Engineer: The target is a bacterial DUF4258 domain-containing protein: MSIAEIRAYIVKQDFKITDHAFEEMTADDLVFQDVISGVMNGEIIENYPTAYPLSAVLINGKIKDGGPIHICVSLPPLVKIITVYRPDPEKWIDDFRKRRL

The starting nanobody, numbered sequentially along its chain: QVQLVESGGGSAQPGGSLRLSCAVSGSLDGAAYIGWFRQAPGKQRELVARIDGFTGSINYADSVKGRFTISRDNGWNTVYLQSNSLKPEDSAVYYCNVKFGLDPDSERYAYWGQGTQVTVSS

Analyst: Every structure and effect I describe is computed, not measured.

Engineer: Is binding lost with D to L at position 103?

Analyst: Yes, predicted binding declines, so the starting design remains the template. In CDR3, D103 forms a salt bridge with target K91. The leucine design has no reliable pose, but a hydrophobic side chain may be unwelcome beside that lysine.

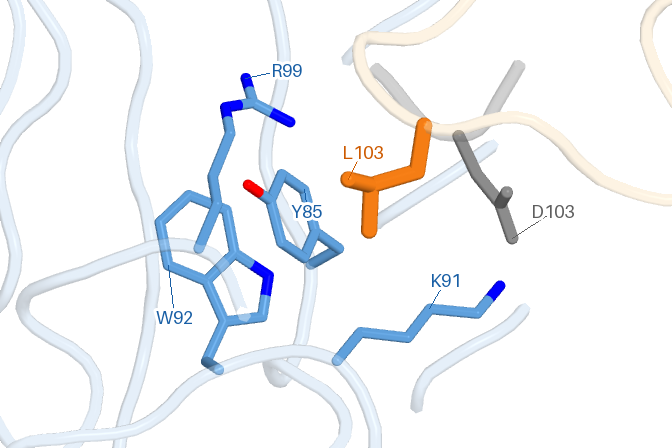
D to L at 103 near target K91, with old side chains gray, new ones orange and target residues blue. Throughout, dashed lines are the polar contacts of just the one model drawn; the text counts only contacts that most of the models share.

Engineer: Can I order G to N at 53 without worrying about losing binding?

Analyst: Yes, predicted binding improves, making this the template. The CDR2 glycine has a backbone hydrogen bond with target Y52. Asparagine bonds to that backbone and also rests against the tyrosine, which probably outweighs the hydrogen bonds that binder F54 and T55 lose.

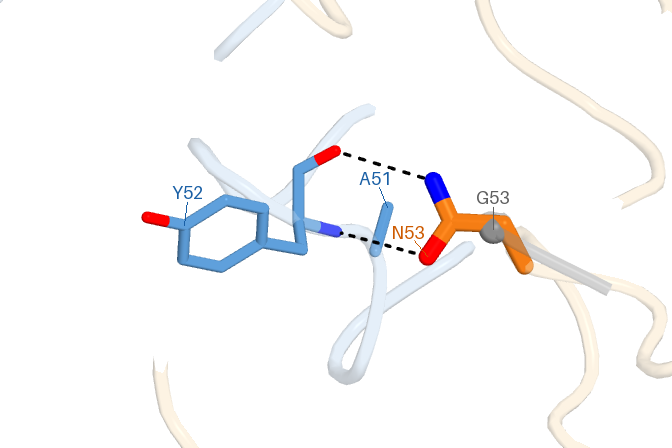
G to N at 53, with target A51 and Y52.

Engineer: Would I regret F to L at 100 with Y to H at 109?

Analyst: Probably; modelled binding gets worse. Both CDR3 positions still touch target H20, and the new histidine adds a hydrogen bond to target E24, but binder G101 loses its bond to H20. Smaller side chains may cover this helix less well, though I can't separate the substitutions.

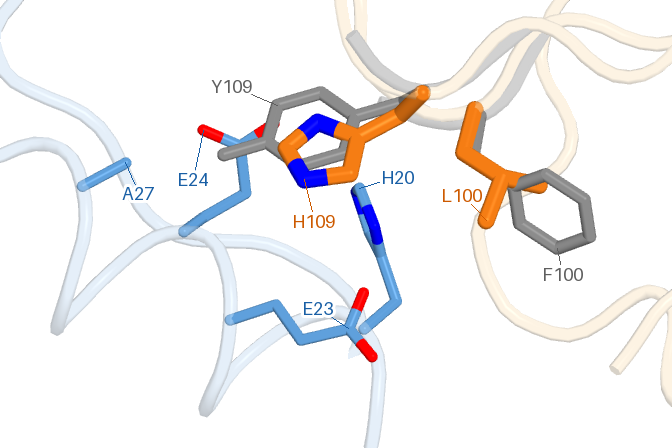
F to L at 100 and Y to H at 109, with target H20, E23, E24 and A27.

Engineer: Is binding lost with Y to F at 33?

Analyst: No, it's predicted to be preserved, and the template stays. Neither ring at this CDR1 position makes steady contact with the target, so the hydroxyl seems dispensable.

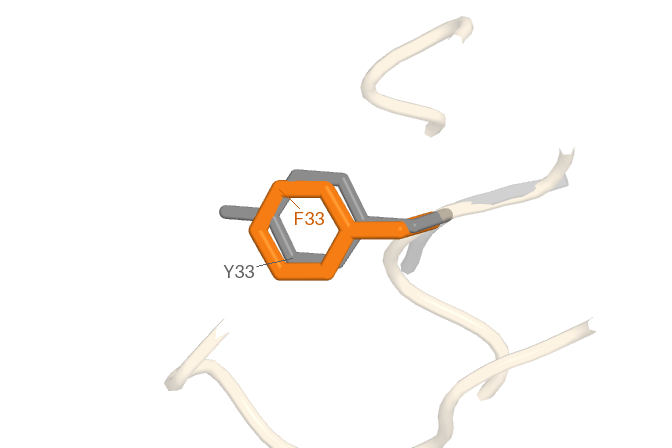
Y to F at 33, with no target residue close enough to draw.

Engineer: Can I safely order D to E at 29 with A to G at 32?

Analyst: Yes, the models expect better binding, and this becomes the template. In CDR1, glutamate keeps aspartate's contact with target T18 and its salt bridge to K80, and also reaches P53, while binder F54 loses touch with target A51. The extra length may help, but position 32, though it makes no steady contact, could contribute through loop flexibility.

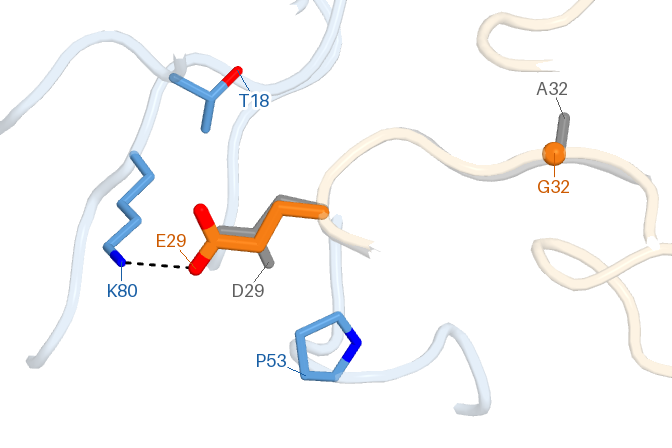
D to E at 29 and A to G at 32, with target T18, P53 and K80.

Engineer: Is E to P at 29 something I'd regret?

Analyst: Probably; predicted binding weakens. Proline only grazes target T18, H20, P53 and I82, and cannot pair with K80. A new hydrogen bond from binder Q1 to target E23 apparently doesn't compensate.

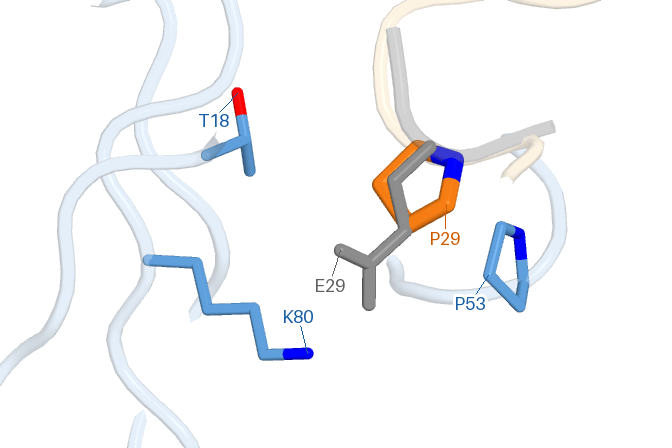
E to P at 29, with target T18, P53 and K80.

Engineer: Do I lose binding with L to I at 102?

Analyst: No, modelled binding holds, and the template is unchanged. The CDR3 leucine lies against target Y48, L58 and Y85. Isoleucine keeps Y85 and trades the others for R99, suggesting that leucine's exact fit isn't essential.

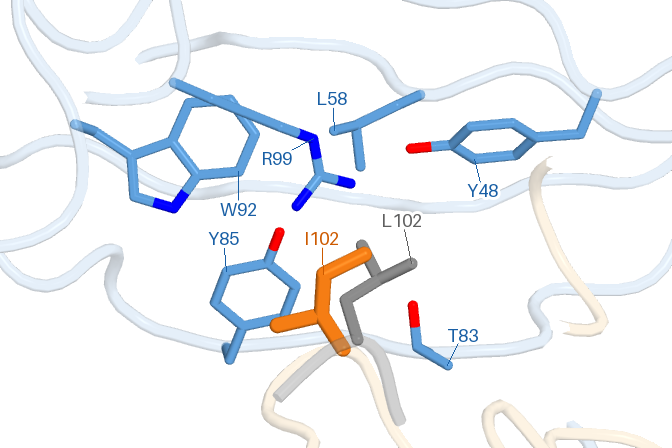
L to I at 102, with target Y48, L58, Y85 and R99.

Engineer: Can I order F to Y at 54 with F to D at 100 without worry?

Analyst: No, predicted binding drops sharply. In CDR2, tyrosine keeps phenylalanine's contacts with target Y48 and C72 and adds A51. Aspartate still touches target H20 and gains a hydrogen bond to it. Those contacts don't explain the drop, and either substitution could be responsible.

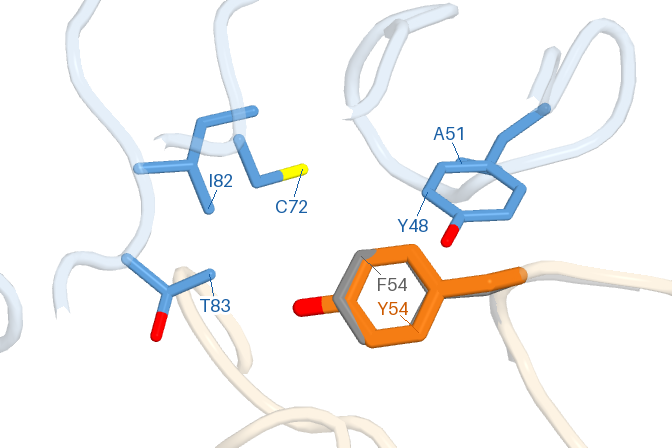
F to Y at 54, with target Y48, A51 and C72.

Engineer: Would I regret F to Y at 100 with L to E at 102?

Analyst: Probably; computed binding is far worse. The template touches target H20, Y48, L58 and Y85 through these positions, but this design can't be placed reliably. A charge in leucine's largely hydrophobic site may be costly, though the new hydroxyl could matter too.

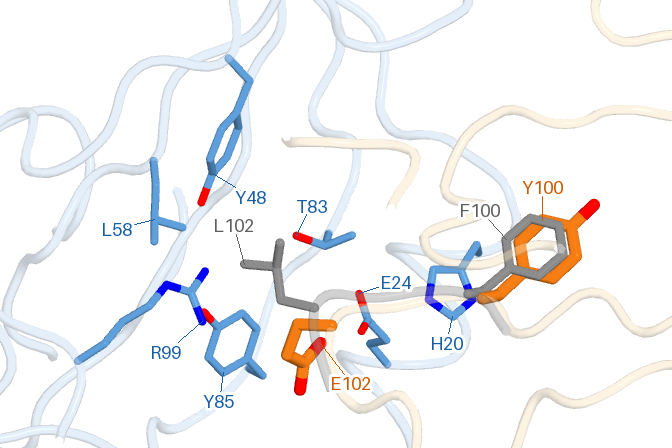
F to Y at 100 and L to E at 102, with target H20, Y48, L58 and Y85.

Engineer: Is binding lost with E to H at 29 and L to D at 102?

Analyst: Yes, the predicted decline is large, and the pose is again uncertain. Histidine removes the acid that pairs with target K80, while aspartate replaces the leucine beside target Y48, L58 and Y85. An acid at 102 is suspect again, but hasn't been isolated.

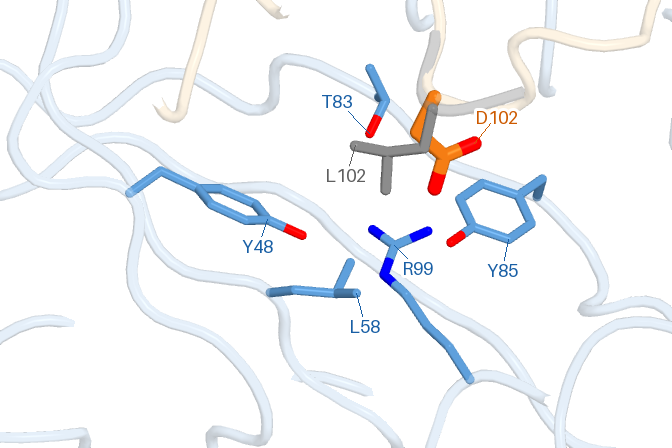
L to D at 102, laid onto the earlier design's pose, with target Y48, L58 and Y85.

Engineer: Can I safely order G to T at both 30 and 101?

Analyst: No, binding is expected to fall steeply. These CDR1 and CDR3 glycines both skim target H20 and T83. No dependable pose emerges with threonines, whose branched side chains might crowd the surface or distort either loop.

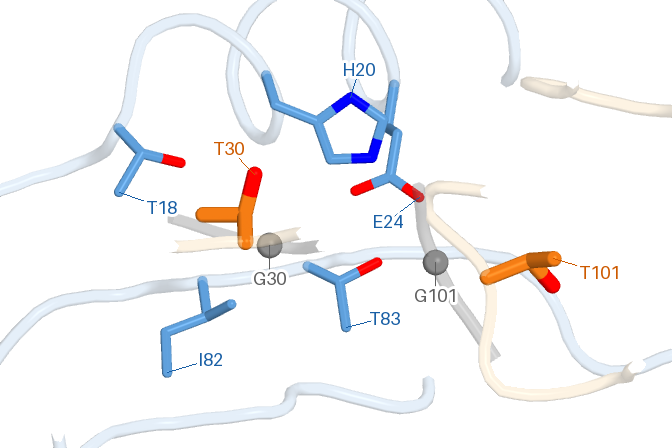
G to T at 30 and 101, with target H20, E24, I82 and T83.

Engineer: Would I regret N to K at 53 with F to E at 100?

Analyst: Probably; predicted binding gets worse. Lysine keeps the hydrogen bond to target Y52's backbone but no longer nestles against the residue. Glutamate touches and hydrogen-bonds to target H20, yet sits near the like-charged E23. Either change could hurt.

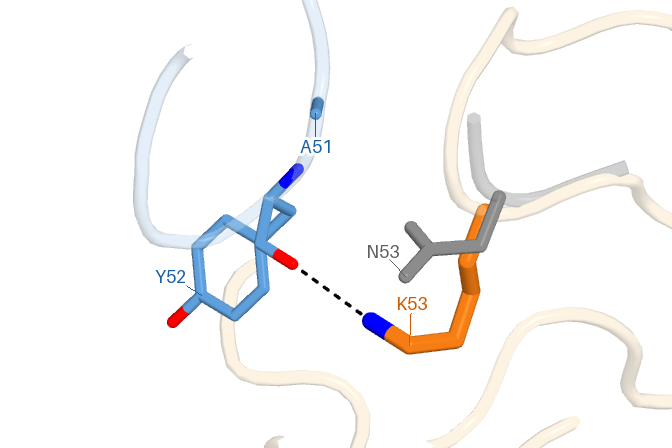
N to K at 53, with target A51 and Y52.

Engineer: Is binding lost with Y to F at 33 and F to W at 54?

Analyst: No, the prediction is a gain, giving a new template. Tryptophan keeps the contacts with target Y48 and C72 and extends to A51. Position 33 still has no steady contact, and its substitution was neutral on an earlier template, so the larger ring is the likelier cause.

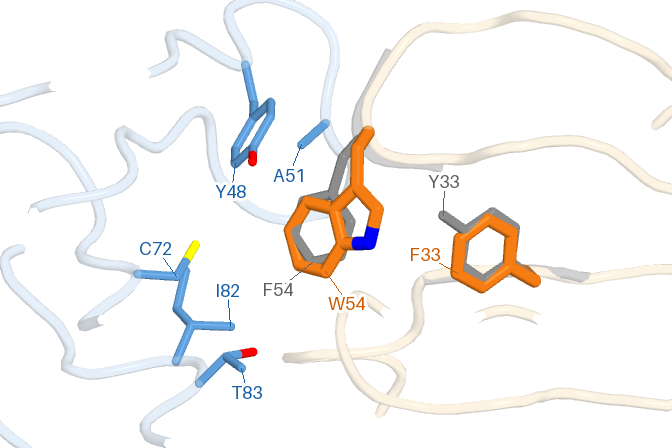
F to W at 54 and Y to F at 33, with target Y48, A51 and C72.

Engineer: Can I order F to D at 100 alone without worry?

Analyst: No, modelled binding drops sharply. Aspartate still touches target H20, but binder E29 loses contact with target P53. I infer that a short acid poorly replaces a ring against this histidine, on a helix that is already acidic. That could also explain the drop when it accompanied Y at 54.

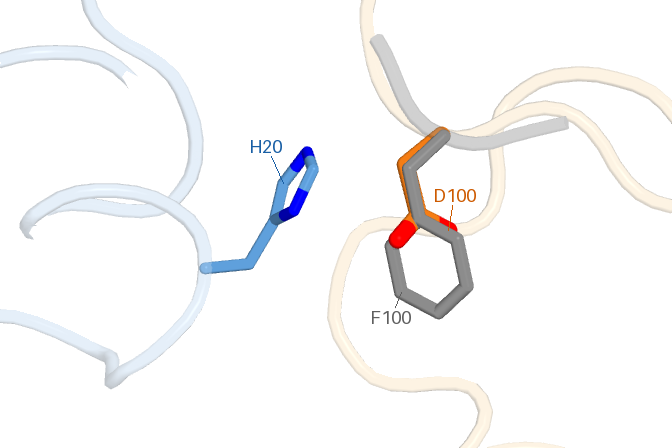
F to D at 100, with target H20.

Engineer: Is D to N at 103 something I'd regret?

Analyst: Not really; predicted binding is about the same, and the template stays. Asparagine merely brushes target K91, losing that salt bridge, and the one between binder R108 and target D28 goes too. Given the leucine result, polarity may matter more than charge at 103.

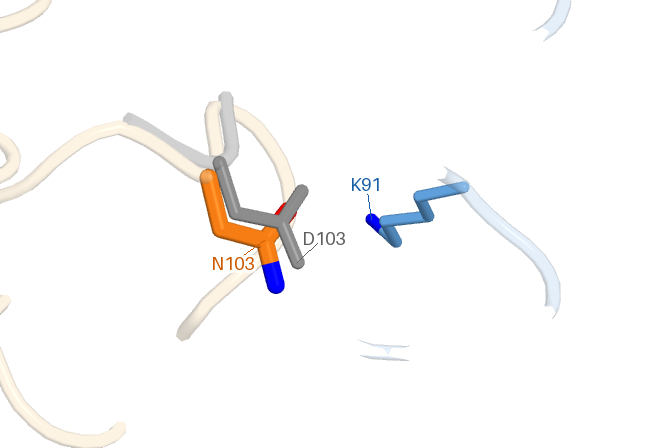
D to N at 103, with target K91.

Engineer: Do I lose binding with L to Q at 102?

Analyst: No, predicted binding improves, and this becomes the template. Glutamine gives up leucine's contact with target L58, stays against Y85, and hydrogen-bonds to Y48 and R99. Binder W54 also reaches target T83, and binder D105 pairs with target K91. A neutral amide seems to satisfy the site's polar groups without introducing a charge.

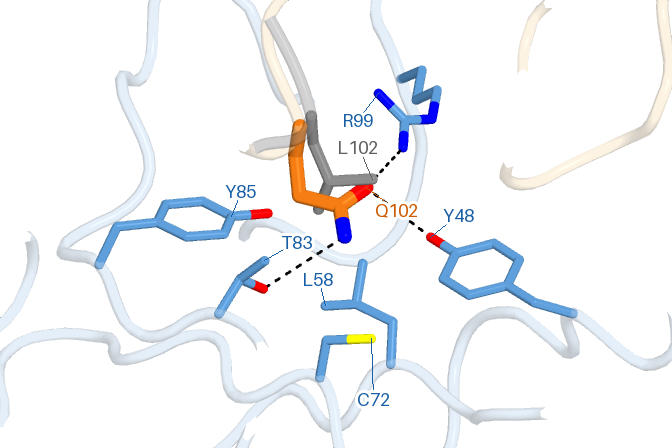
L to Q at 102, with target Y48, L58, Y85 and R99.

Engineer: Can I safely order G to H at 30?

Analyst: No, computed binding drops. Where glycine only skims the surface, histidine contacts target P53, L54, K80 and I82 and makes a backbone hydrogen bond with Y52. However, binder E29 leaves target T18, and binder G75 loses its bond to Y52. The added bulk may displace better interactions.

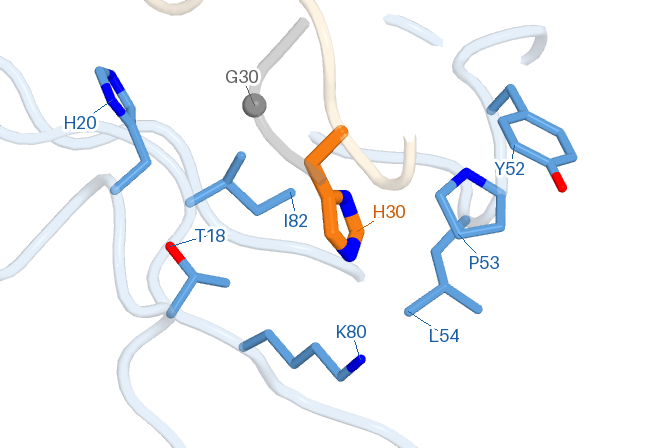
G to H at 30, with target Y52, P53, L54, K80 and I82.

Engineer: Would I regret N to D at 53?

Analyst: Probably; predicted binding weakens. Aspartate loses asparagine's hydrogen bond and close fit with target Y52, and binder G75 loses its bond there too. Unlike asparagine, a charged aspartate side chain cannot donate a hydrogen bond, which may be the reason.

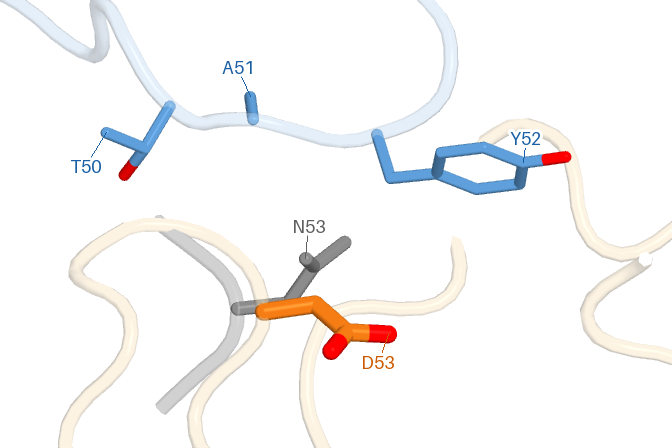
N to D at 53, with target T50, A51 and Y52.

Engineer: Which design comes out best?

Analyst: The template with E29, G32, F33, N53, W54 and Q102. Its modelled interface is confident, and its predicted binding is far better than at the start: QVQLVESGGGSAQPGGSLRLSCAVSGSLEGAGFIGWFRQAPGKQRELVARIDNWTGSINYADSVKGRFTISRDNGWNTVYLQSNSLKPEDSAVYYCNVKFGQDPDSERYAYWGQGTQVTVSS

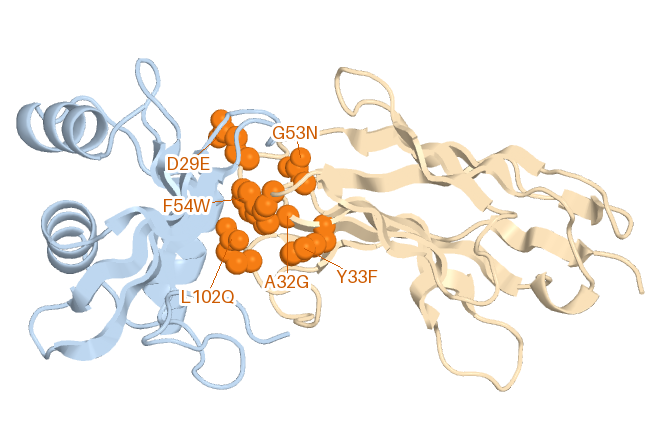
The final complex, with the target pale blue, the binder pale orange and side chains that differ from the start as orange spheres.

Engineer: What does this target want from a binder?

Analyst: The predictions favor asparagine at binder position 53, against target Y52, and a large aromatic at 54, across target Y48, A51, C72 and T83. They favor glutamate at 29 to pair with target K80, and phenylalanine at 100 against target H20. At 102, leucine and isoleucine are comparable, but glutamine does better, bonding to target Y48 and R99. Position 103, facing target K91, seems to need polarity more than charge.

They disfavor proline at 29, histidine at 30, aspartate at 53 or 100, and leucine at 103. Acids at 102, threonine at 101 and histidine at 109 also look risky, though each appears only alongside another substitution. Extra contacts alone don't ensure better predicted binding, especially when neighboring residues lose theirs.